Design review of an antibody Fv against a PadR-like transcriptional regulator

The surface covered by this Fv lay on a PadR-like family transcriptional regulator from Alphaproteobacteria. It took in the end of a helix near the N-terminus, a short stretch of strand and loop, and one face of a helix near the C-terminus.

Target sequence: MSKIPELTTAEQQTLLAIMIQHPNAYGVSIRDEIKKRTDREYSFGSIYAVLERLEDRGLISSREGEATAARGGRKKQYFAITGPGQLALQASLRALDAMRDGLEIEGASA

Starting design: VH: QVQLQESGPGLVKPSETLSLTCTVSGFSASFYFWHWVRQAPGKGLEWLGVIYLLGGTIYNTPFTSRLTISVDTSKNQFSLKLSSVTAADTAVYYCARQDDSSFDHWGQGTLVTVSS VL: EIVLTQSPDFQSVTPKEKVTITCRASQSVESALHWYQQKPDQSPKLLIKHASELASGIPSRFSGSGSGTDFTLTINSLEAEDAATYYCQQNYIFPWTFGQGTKLEIK

In silico complex, binder last:
Amino acid sequence: MSKIPELTTAEQQTLLAIMIQHPNAYGVSIRDEIKKRTDREYSFGSIYAVLERLEDRGLISSREGEATAARGGRKKQYFAITGPGQLALQASLRALDAMRDGLEIEGASA
Amino acid sequence: QVQLQESGPGLVKPSETLSLTCTVSGFSASFYFWHWVRQAPGKGLEWLGVIYLLGGTIYNTPFTSRLTISVDTSKNQFSLKLSSVTAADTAVYYCARQDDSSFDHWGQGTLVTVSS
Amino acid sequence: EIVLTQSPDFQSVTPKEKVTITCRASQSVESALHWYQQKPDQSPKLLIKHASELASGIPSRFSGSGSGTDFTLTINSLEAEDAATYYCQQNYIFPWTFGQGTKLEIK
């Protein structure tokens, strides 16, 4: 009776960005990665809300990094995907592939 | 039936590169996480790294400078290269599939000996 | 990195007895803890996933319990073919890690 968490589009993209940038993913770099790859520009507040929700659900973990003068002396939070996060992401992507099966969609290749 | 088969040279000289291939049959390599795990003779299991989504990789910390995992989807294969080997890299090397949260399919393993 | 410590390292056991193997994680892995069996000269085989879920085709004499940091694998009525080395493994946080193993031999 395992329940796999459902993911919104923003959550999927955030988890993928975290994996792409492992082990040094942080809020600004995650937002920038999603913008670069999808042209979707989330606000910083939106990305932090997604990250907080993912962490509360155990789908990512965080650690503190070094403070920098460029950030006003604040420490960066770095994020990593967890095993449950990988499971949720894989299930979400496989569900989309199942829905796409048999369809001819222009530009659907990865 | 999903099967994983490791192949490659069983003997590698110190300081050279260990190179192995895992051939996947009965299943597509797309959309799954593929791992390498090794086991030195008489010792426990050691996770080396994973390749996912046809190209992303995460490596265990001691191996980040020496390990490369890659995939060739046209051949349904993924590969391991470990550079600058020493006797400490002598082990049985396994490829394994992650389907849910665990390793549900393993290859038979291949012994690689690092010796002069 | 999350260190998994198994106990005991080795145990000589009598058939039909109950056997308990423990795994302690250095920090919480919630339920992302799995158990594998490895017989001599064979690949590891998945026994228990998510701390307590029996893998497909595994006999019901095997069970798992625990969450967080303390986990137990139980063999309720040991059979001769259960002589093997048992490993716990966590996939909560990279790098994924294994316990050092517990070897069971038959008296």

Residues are numbered sequentially along each chain, not by an antibody scheme. At the start, CDR-H2 lay against target Met19 and His22, CDR-L3 covered the stretch from target Ile81 to Gln86, and CDR-H3 met target Leu87, Gln90 and Arg94. CDR-H1 reached both Met19 and Arg94 of the target. All structures and binding outcomes here were computed, and none was measured. Each candidate was made from the best design so far, called the reference, and compared with it.

1. With tryptophan in place of VH Phe31, in CDR-H1, predicted affinity about equalled that of the reference. Phenylalanine had only grazed target Gln90, whereas the larger indole lay against target Leu93, Arg94 and Asp97. The added contact brought no clear benefit, for reasons the structure did not reveal, and Phe31 stayed.

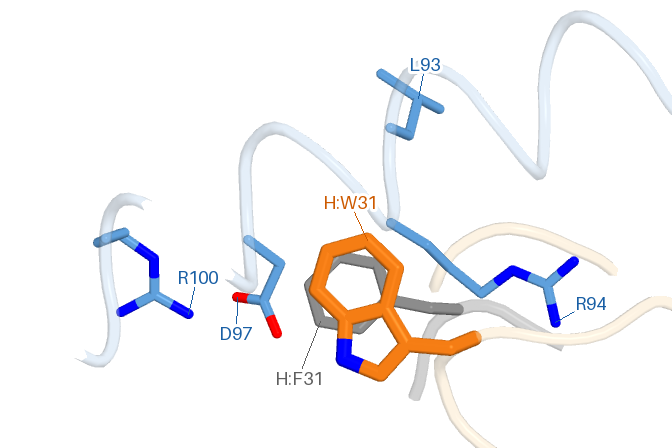
Tryptophan (orange) in place of VH Phe31 (gray), with target Leu93, Arg94, Asp97 and Arg100 in blue. These views use one predicted model apiece and draw its polar contacts as dashes; the text counts only contacts that most of the models share.

2. As a result of isoleucine in place of VH Gly56, in CDR-H2, a great deal of predicted affinity was gained. Glycine had made no lasting contact, while isoleucine rested on target Met19 and Ile20 and probably shielded these hydrophobic helix residues from water. VH Phe31 also gained contact with target Leu93, and VH Tyr52 with target Leu89 and Leu93. This candidate became the reference.

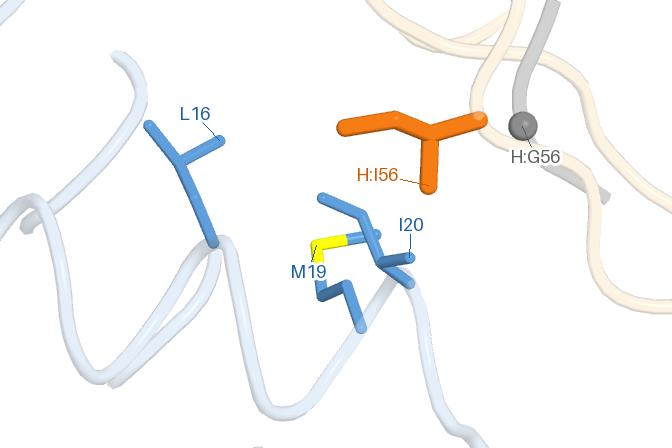
Isoleucine in place of VH Gly56, with target Leu16, Met19 and Ile20.

3. When methionine was introduced in place of VH Phe33, in CDR-H1, modelled binding weakened. The ring had spanned target Met19, Gln86 and Gln90, and methionine kept only Gln90. VH Phe31 and Tyr52 also lost packing along the target's C-terminal helix. New contacts, including a hydrogen bond from VH Tyr52 to target Gln86, apparently did not compensate, and the mutation was dropped.

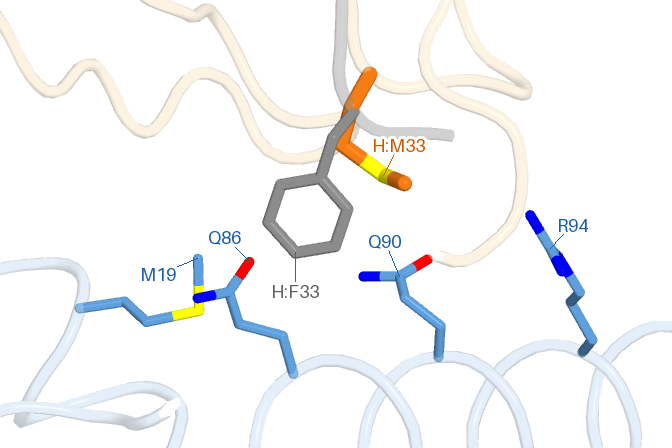
Methionine in place of VH Phe33, with target Met19, Gln86, Gln90 and Arg94.

4. As for leucine in place of VH Ile56, this candidate was predicted to bind more loosely than the reference. Both isomers touched target Met19 and Ile20, so the contacts alone did not explain the difference. Isoleucine, which branches closer to the backbone, may have fitted the patch more snugly, and it was retained.

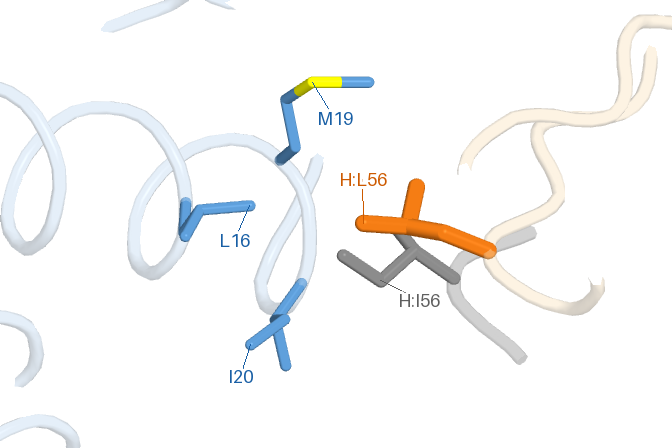
Leucine in place of VH Ile56, with target Leu16, Met19 and Ile20.

5. The candidate with tyrosine in place of VH Ile58, in CDR-H2, seemed in the model to bind far less strongly than the reference. Either side chain met target His22, but VH Phe33 now lost target Met19, and VH Tyr52 lost target Leu89 and Leu93. The bulkier ring may have pushed neighbouring residues out of position. Ile58 stayed.

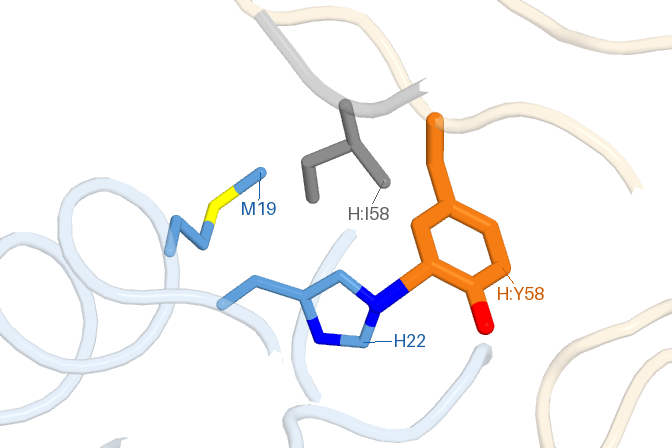
Tyrosine in place of VH Ile58, with target Met19 and His22.

6. The candidate with asparagine in place of VH Asp100, in CDR-H3, was expected to bind about as well as the reference. The neutral amide kept the contact with target Leu87, and a backbone hydrogen bond to target Gln90 appeared, as did contact between VL Tyr92 and target Pro84. The negative charge therefore seemed dispensable here, though the mutation was not carried forward.

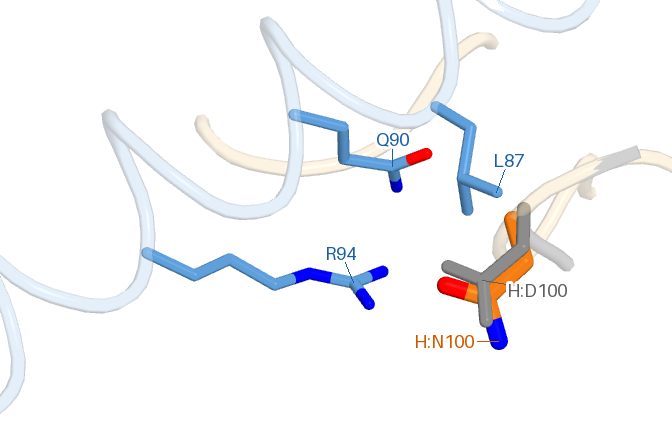
Asparagine in place of VH Asp100, with target Leu87, Gln90 and Arg94.

7. The predicted affinity conferred by alanine in place of VH Ile56 trailed that of the reference by a wide margin. Contact with target Met19 and Ile20 disappeared, and VH Tyr52 came away from target Leu89 and Leu93. A methyl group was probably too short to reach the hydrophobic patch, much as glycine had been. The reference stood.

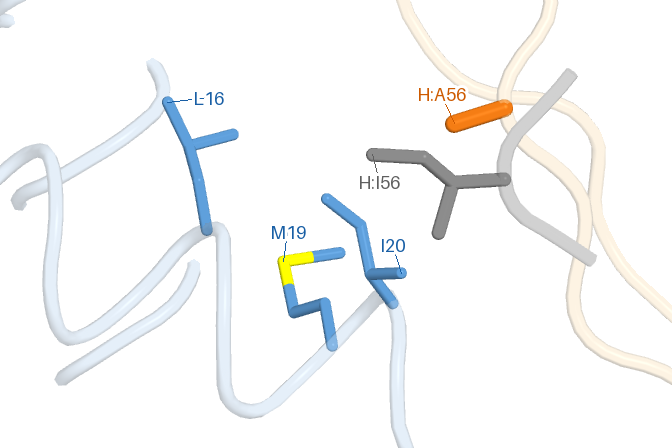
Alanine in place of VH Ile56, with target Leu16, Met19 and Ile20.

8. As a result of isoleucine in place of VH Leu53, tyrosine in place of VH Ile58 and valine in place of VL Asn91, much predicted affinity was lost. VH residue 53 gave up target Leu93, while VH Tyr58 touched target Met19 as well as His22. VL Val91 preserved the main-chain hydrogen bond to target Gly83. Elsewhere, packing against target Ile81, Leu89 and Gln90 was reduced. The tyrosine had been very costly alone and could have accounted for the result, leaving the other mutations unresolved. None was kept.

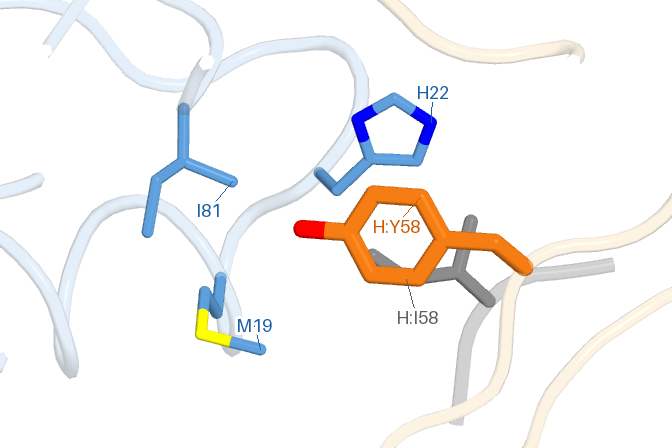
Tyrosine in place of VH Ile58, with target Met19, His22 and Ile81.

9. When lysine was introduced in place of VL Phe94, in CDR-L3, predicted binding weakened sharply. The phenyl ring had rested against target Ile81 and Gln86. The candidate could not be placed reliably on the target, so its contacts were unknown, but a charge was plausibly a poor match for the nonpolar Ile81. Phe94 stayed.

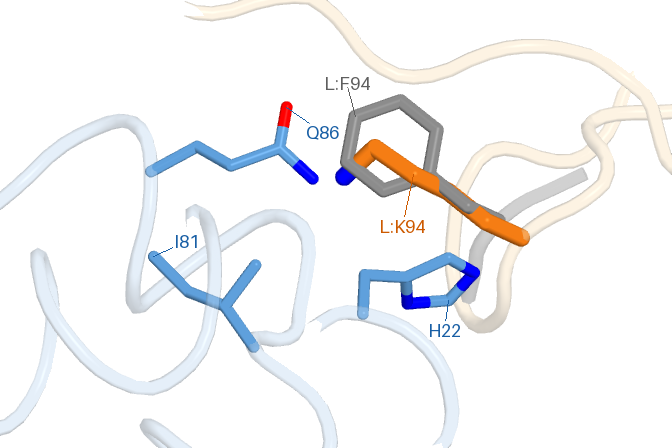
Lysine in place of VL Phe94, overlaid on the reference pose, with target His22, Ile81 and Gln86.

10. As for arginine in place of VL Phe94, the Fv was predicted to bind far more loosely, again with no trustworthy binding geometry. The flat guanidinium group was apparently no substitute for the ring against target Ile81 and Gln86. Together with lysine, this suggested that the site disfavored long, positively charged side chains. The reference was unchanged.

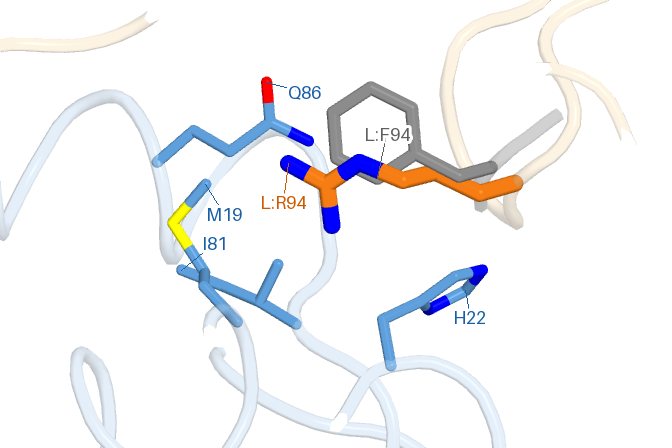
Arginine in place of VL Phe94, overlaid on the reference pose, with target Met19, His22, Ile81 and Gln86.

11. With leucine in place of VH Tyr52, in CDR-H2, the modelled Fv appeared to bind much less strongly than the reference. Tyrosine had bridged two target helices, touching Met19 on one and Leu89 and Leu93 on the other. Leucine merely brushed target Leu16 and probably lacked the ring's reach. A new contact between VL Trp96 and target Gln86 did not make up the loss, and Tyr52 stayed.

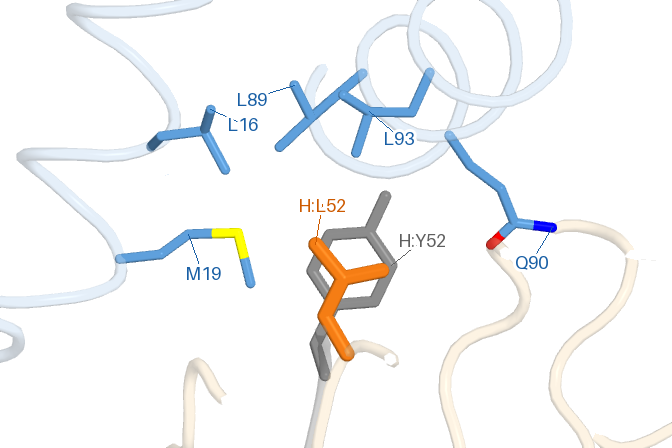
Leucine in place of VH Tyr52, with target Leu16, Met19, Leu89, Gln90 and Leu93.

12. The candidate with tyrosine in place of VL Ala32, in CDR-L1, was expected to bind more avidly than the reference. Alanine had made no persistent contact, whereas tyrosine lay over target Gly83 and Pro84 at the start of the C-terminal helix. Aromatic rings often stack well on proline and on the backbone exposed at glycine, which may explain the gain. VL Tyr92 traded target Thr82 for Pro84, and VH Tyr52 lost target Leu89. This candidate became the reference.

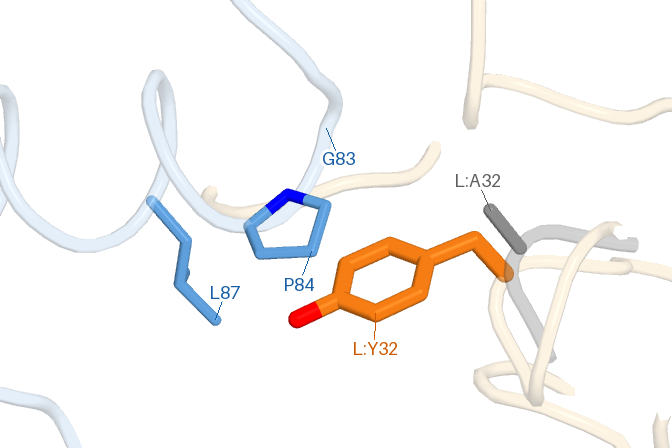
Tyrosine in place of VL Ala32, with target Gly83, Pro84 and Leu87.

13. The computed affinity conferred by valine in place of VH Ile58, phenylalanine in place of VH Asp100 and phenylalanine in place of VL Asn91 fell far short of the reference. VH Val58 still met target His22. VH Phe100 kept target Leu87 but lacked the backbone hydrogen bond to Gln90 and the salt bridge to Arg94 that aspartate made in this reference. VL Phe91 exchanged a main-chain hydrogen bond to target Gly83 for packing against Gly83, Gln86 and Leu87, and VL Tyr32 lost target Gly83. Crowding was a possible cause, but no single mutation could be blamed, and all were dropped.

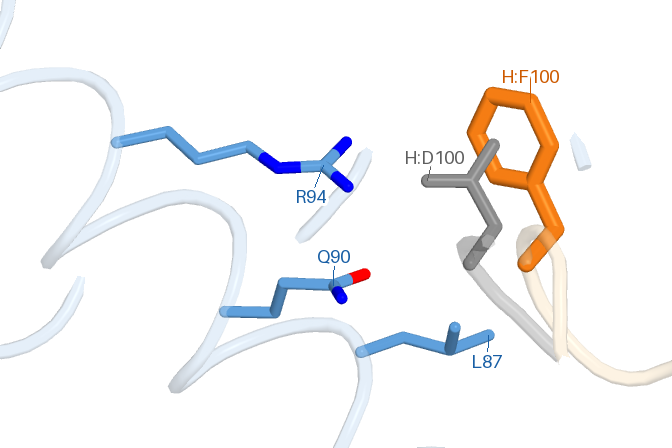
Phenylalanine in place of VH Asp100, with target Leu87, Gln90 and Arg94.

14. As a result of isoleucine in place of VH Phe33, predicted affinity was lost. Like methionine, isoleucine held target Gln90 but not Met19 or Gln86, presumably because it covered less area than the ring. VH Tyr52 picked up target Gln86, but it and VH Leu53 left target Leu93, and VH Phe31 left target Asp97. The reference stood.

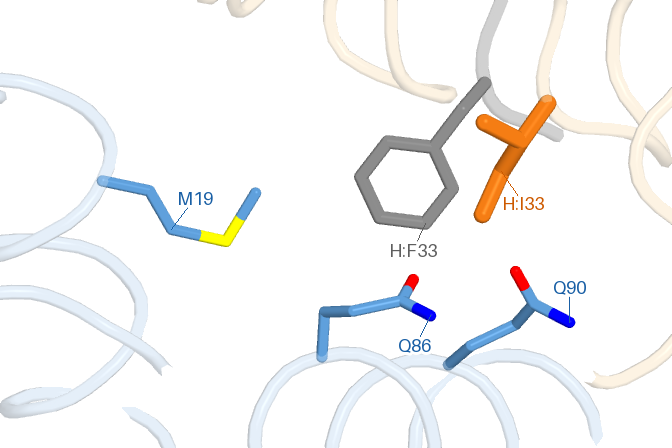
Isoleucine in place of VH Phe33, with target Met19, Gln86 and Gln90.

15. When isoleucine in place of VH Phe33 was introduced together with serine in place of VL Asn91 and leucine in place of VL Ile93, predicted binding improved. VH Ile33 again touched only target Gln90. In CDR-L3, Ser91 made a backbone hydrogen bond to target Gln86, replacing asparagine's bond to Gly83, and VL Leu93 settled against target Thr82, where isoleucine had only skimmed Ser61 and Thr82. VH Ile58 gained target Met19, VL Tyr32 gained target Leu87, and VL Tyr92 regained target Thr82. The salt bridges from VH Asp99 and Asp100 to target Arg94 were lost, as was contact between VL Phe94 and target His22. Since VH Ile33 alone had been unfavorable, the gain probably depended on one or both VL mutations. All three passed into the new reference.

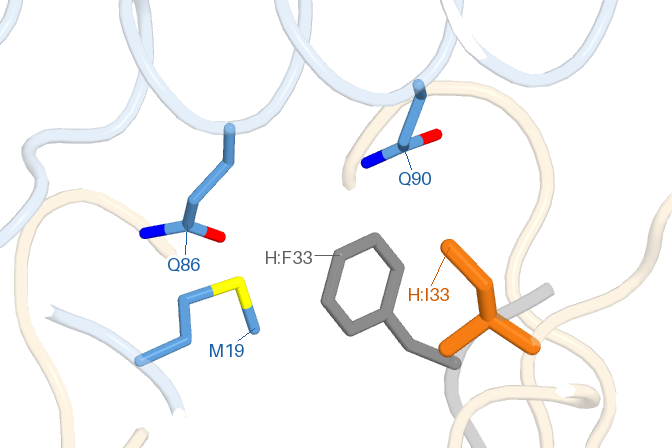
Isoleucine in place of VH Phe33 in the combined candidate, with target Met19, Gln86 and Gln90.

16. As for phenylalanine in place of VL Glu53, in CDR-L2, the candidate was predicted to bind much like the reference. Glutamate had made only glancing contact with target Met1, and phenylalanine found no stable partner. The position probably lay too far out to matter, and Glu53 stayed.

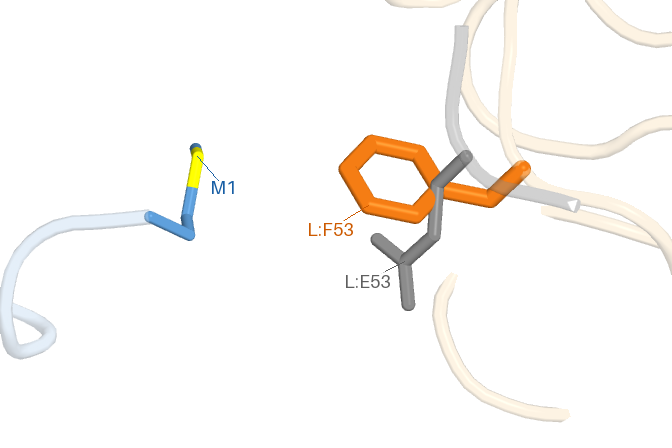
Phenylalanine in place of VL Glu53, with target Met1.

Candidate 15 was the best design overall, with a confidently modelled interface and predicted binding far better than at the start. It carried isoleucine in place of both VH Phe33 and VH Gly56, tyrosine in place of VL Ala32, serine in place of VL Asn91 and leucine in place of VL Ile93.

Final design: VH: QVQLQESGPGLVKPSETLSLTCTVSGFSASFYIWHWVRQAPGKGLEWLGVIYLLGITIYNTPFTSRLTISVDTSKNQFSLKLSSVTAADTAVYYCARQDDSSFDHWGQGTLVTVSS VL: EIVLTQSPDFQSVTPKEKVTITCRASQSVESYLHWYQQKPDQSPKLLIKHASELASGIPSRFSGSGSGTDFTLTINSLEAEDAATYYCQQSYLFPWTFGQGTKLEIK

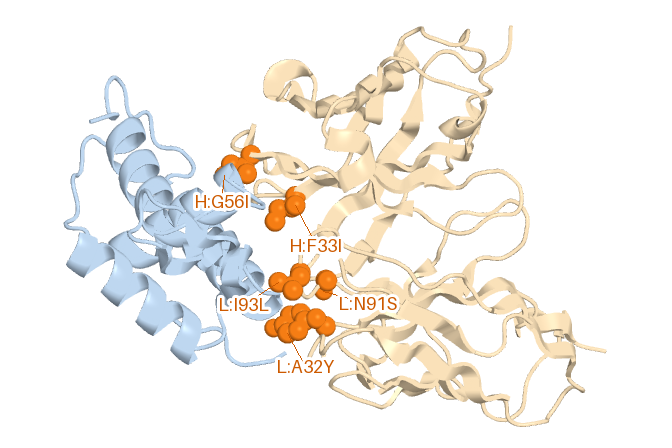
The final complex, with the target in pale blue, the Fv in pale orange and the side chains that differ from the start as orange spheres.

The predictions favored closely fitted hydrophobic and aromatic contact in two areas. Around target Met19, Ile20 and His22, CDR-H2 did best with tyrosine at VH 52 and isoleucine at VH 56 and 58. Along target Ile81 to Leu87, the preferred residues were tyrosine at VL 32 and phenylalanine at VL 94, accompanied by backbone hydrogen bonds from VL 91 and 92. Serine at VL 91, leucine at VL 93 and isoleucine at VH 33 were supported only as a set, and without those VL mutations VH 33 did better as phenylalanine. Salt bridges to target Arg94 appeared optional, and larger aromatic groups at VH 31 or VL 53 added nothing clear. The predictions argued against a small residue or even leucine at VH 56, leucine at VH 52, tyrosine at VH 58, and a positive charge at VL 94.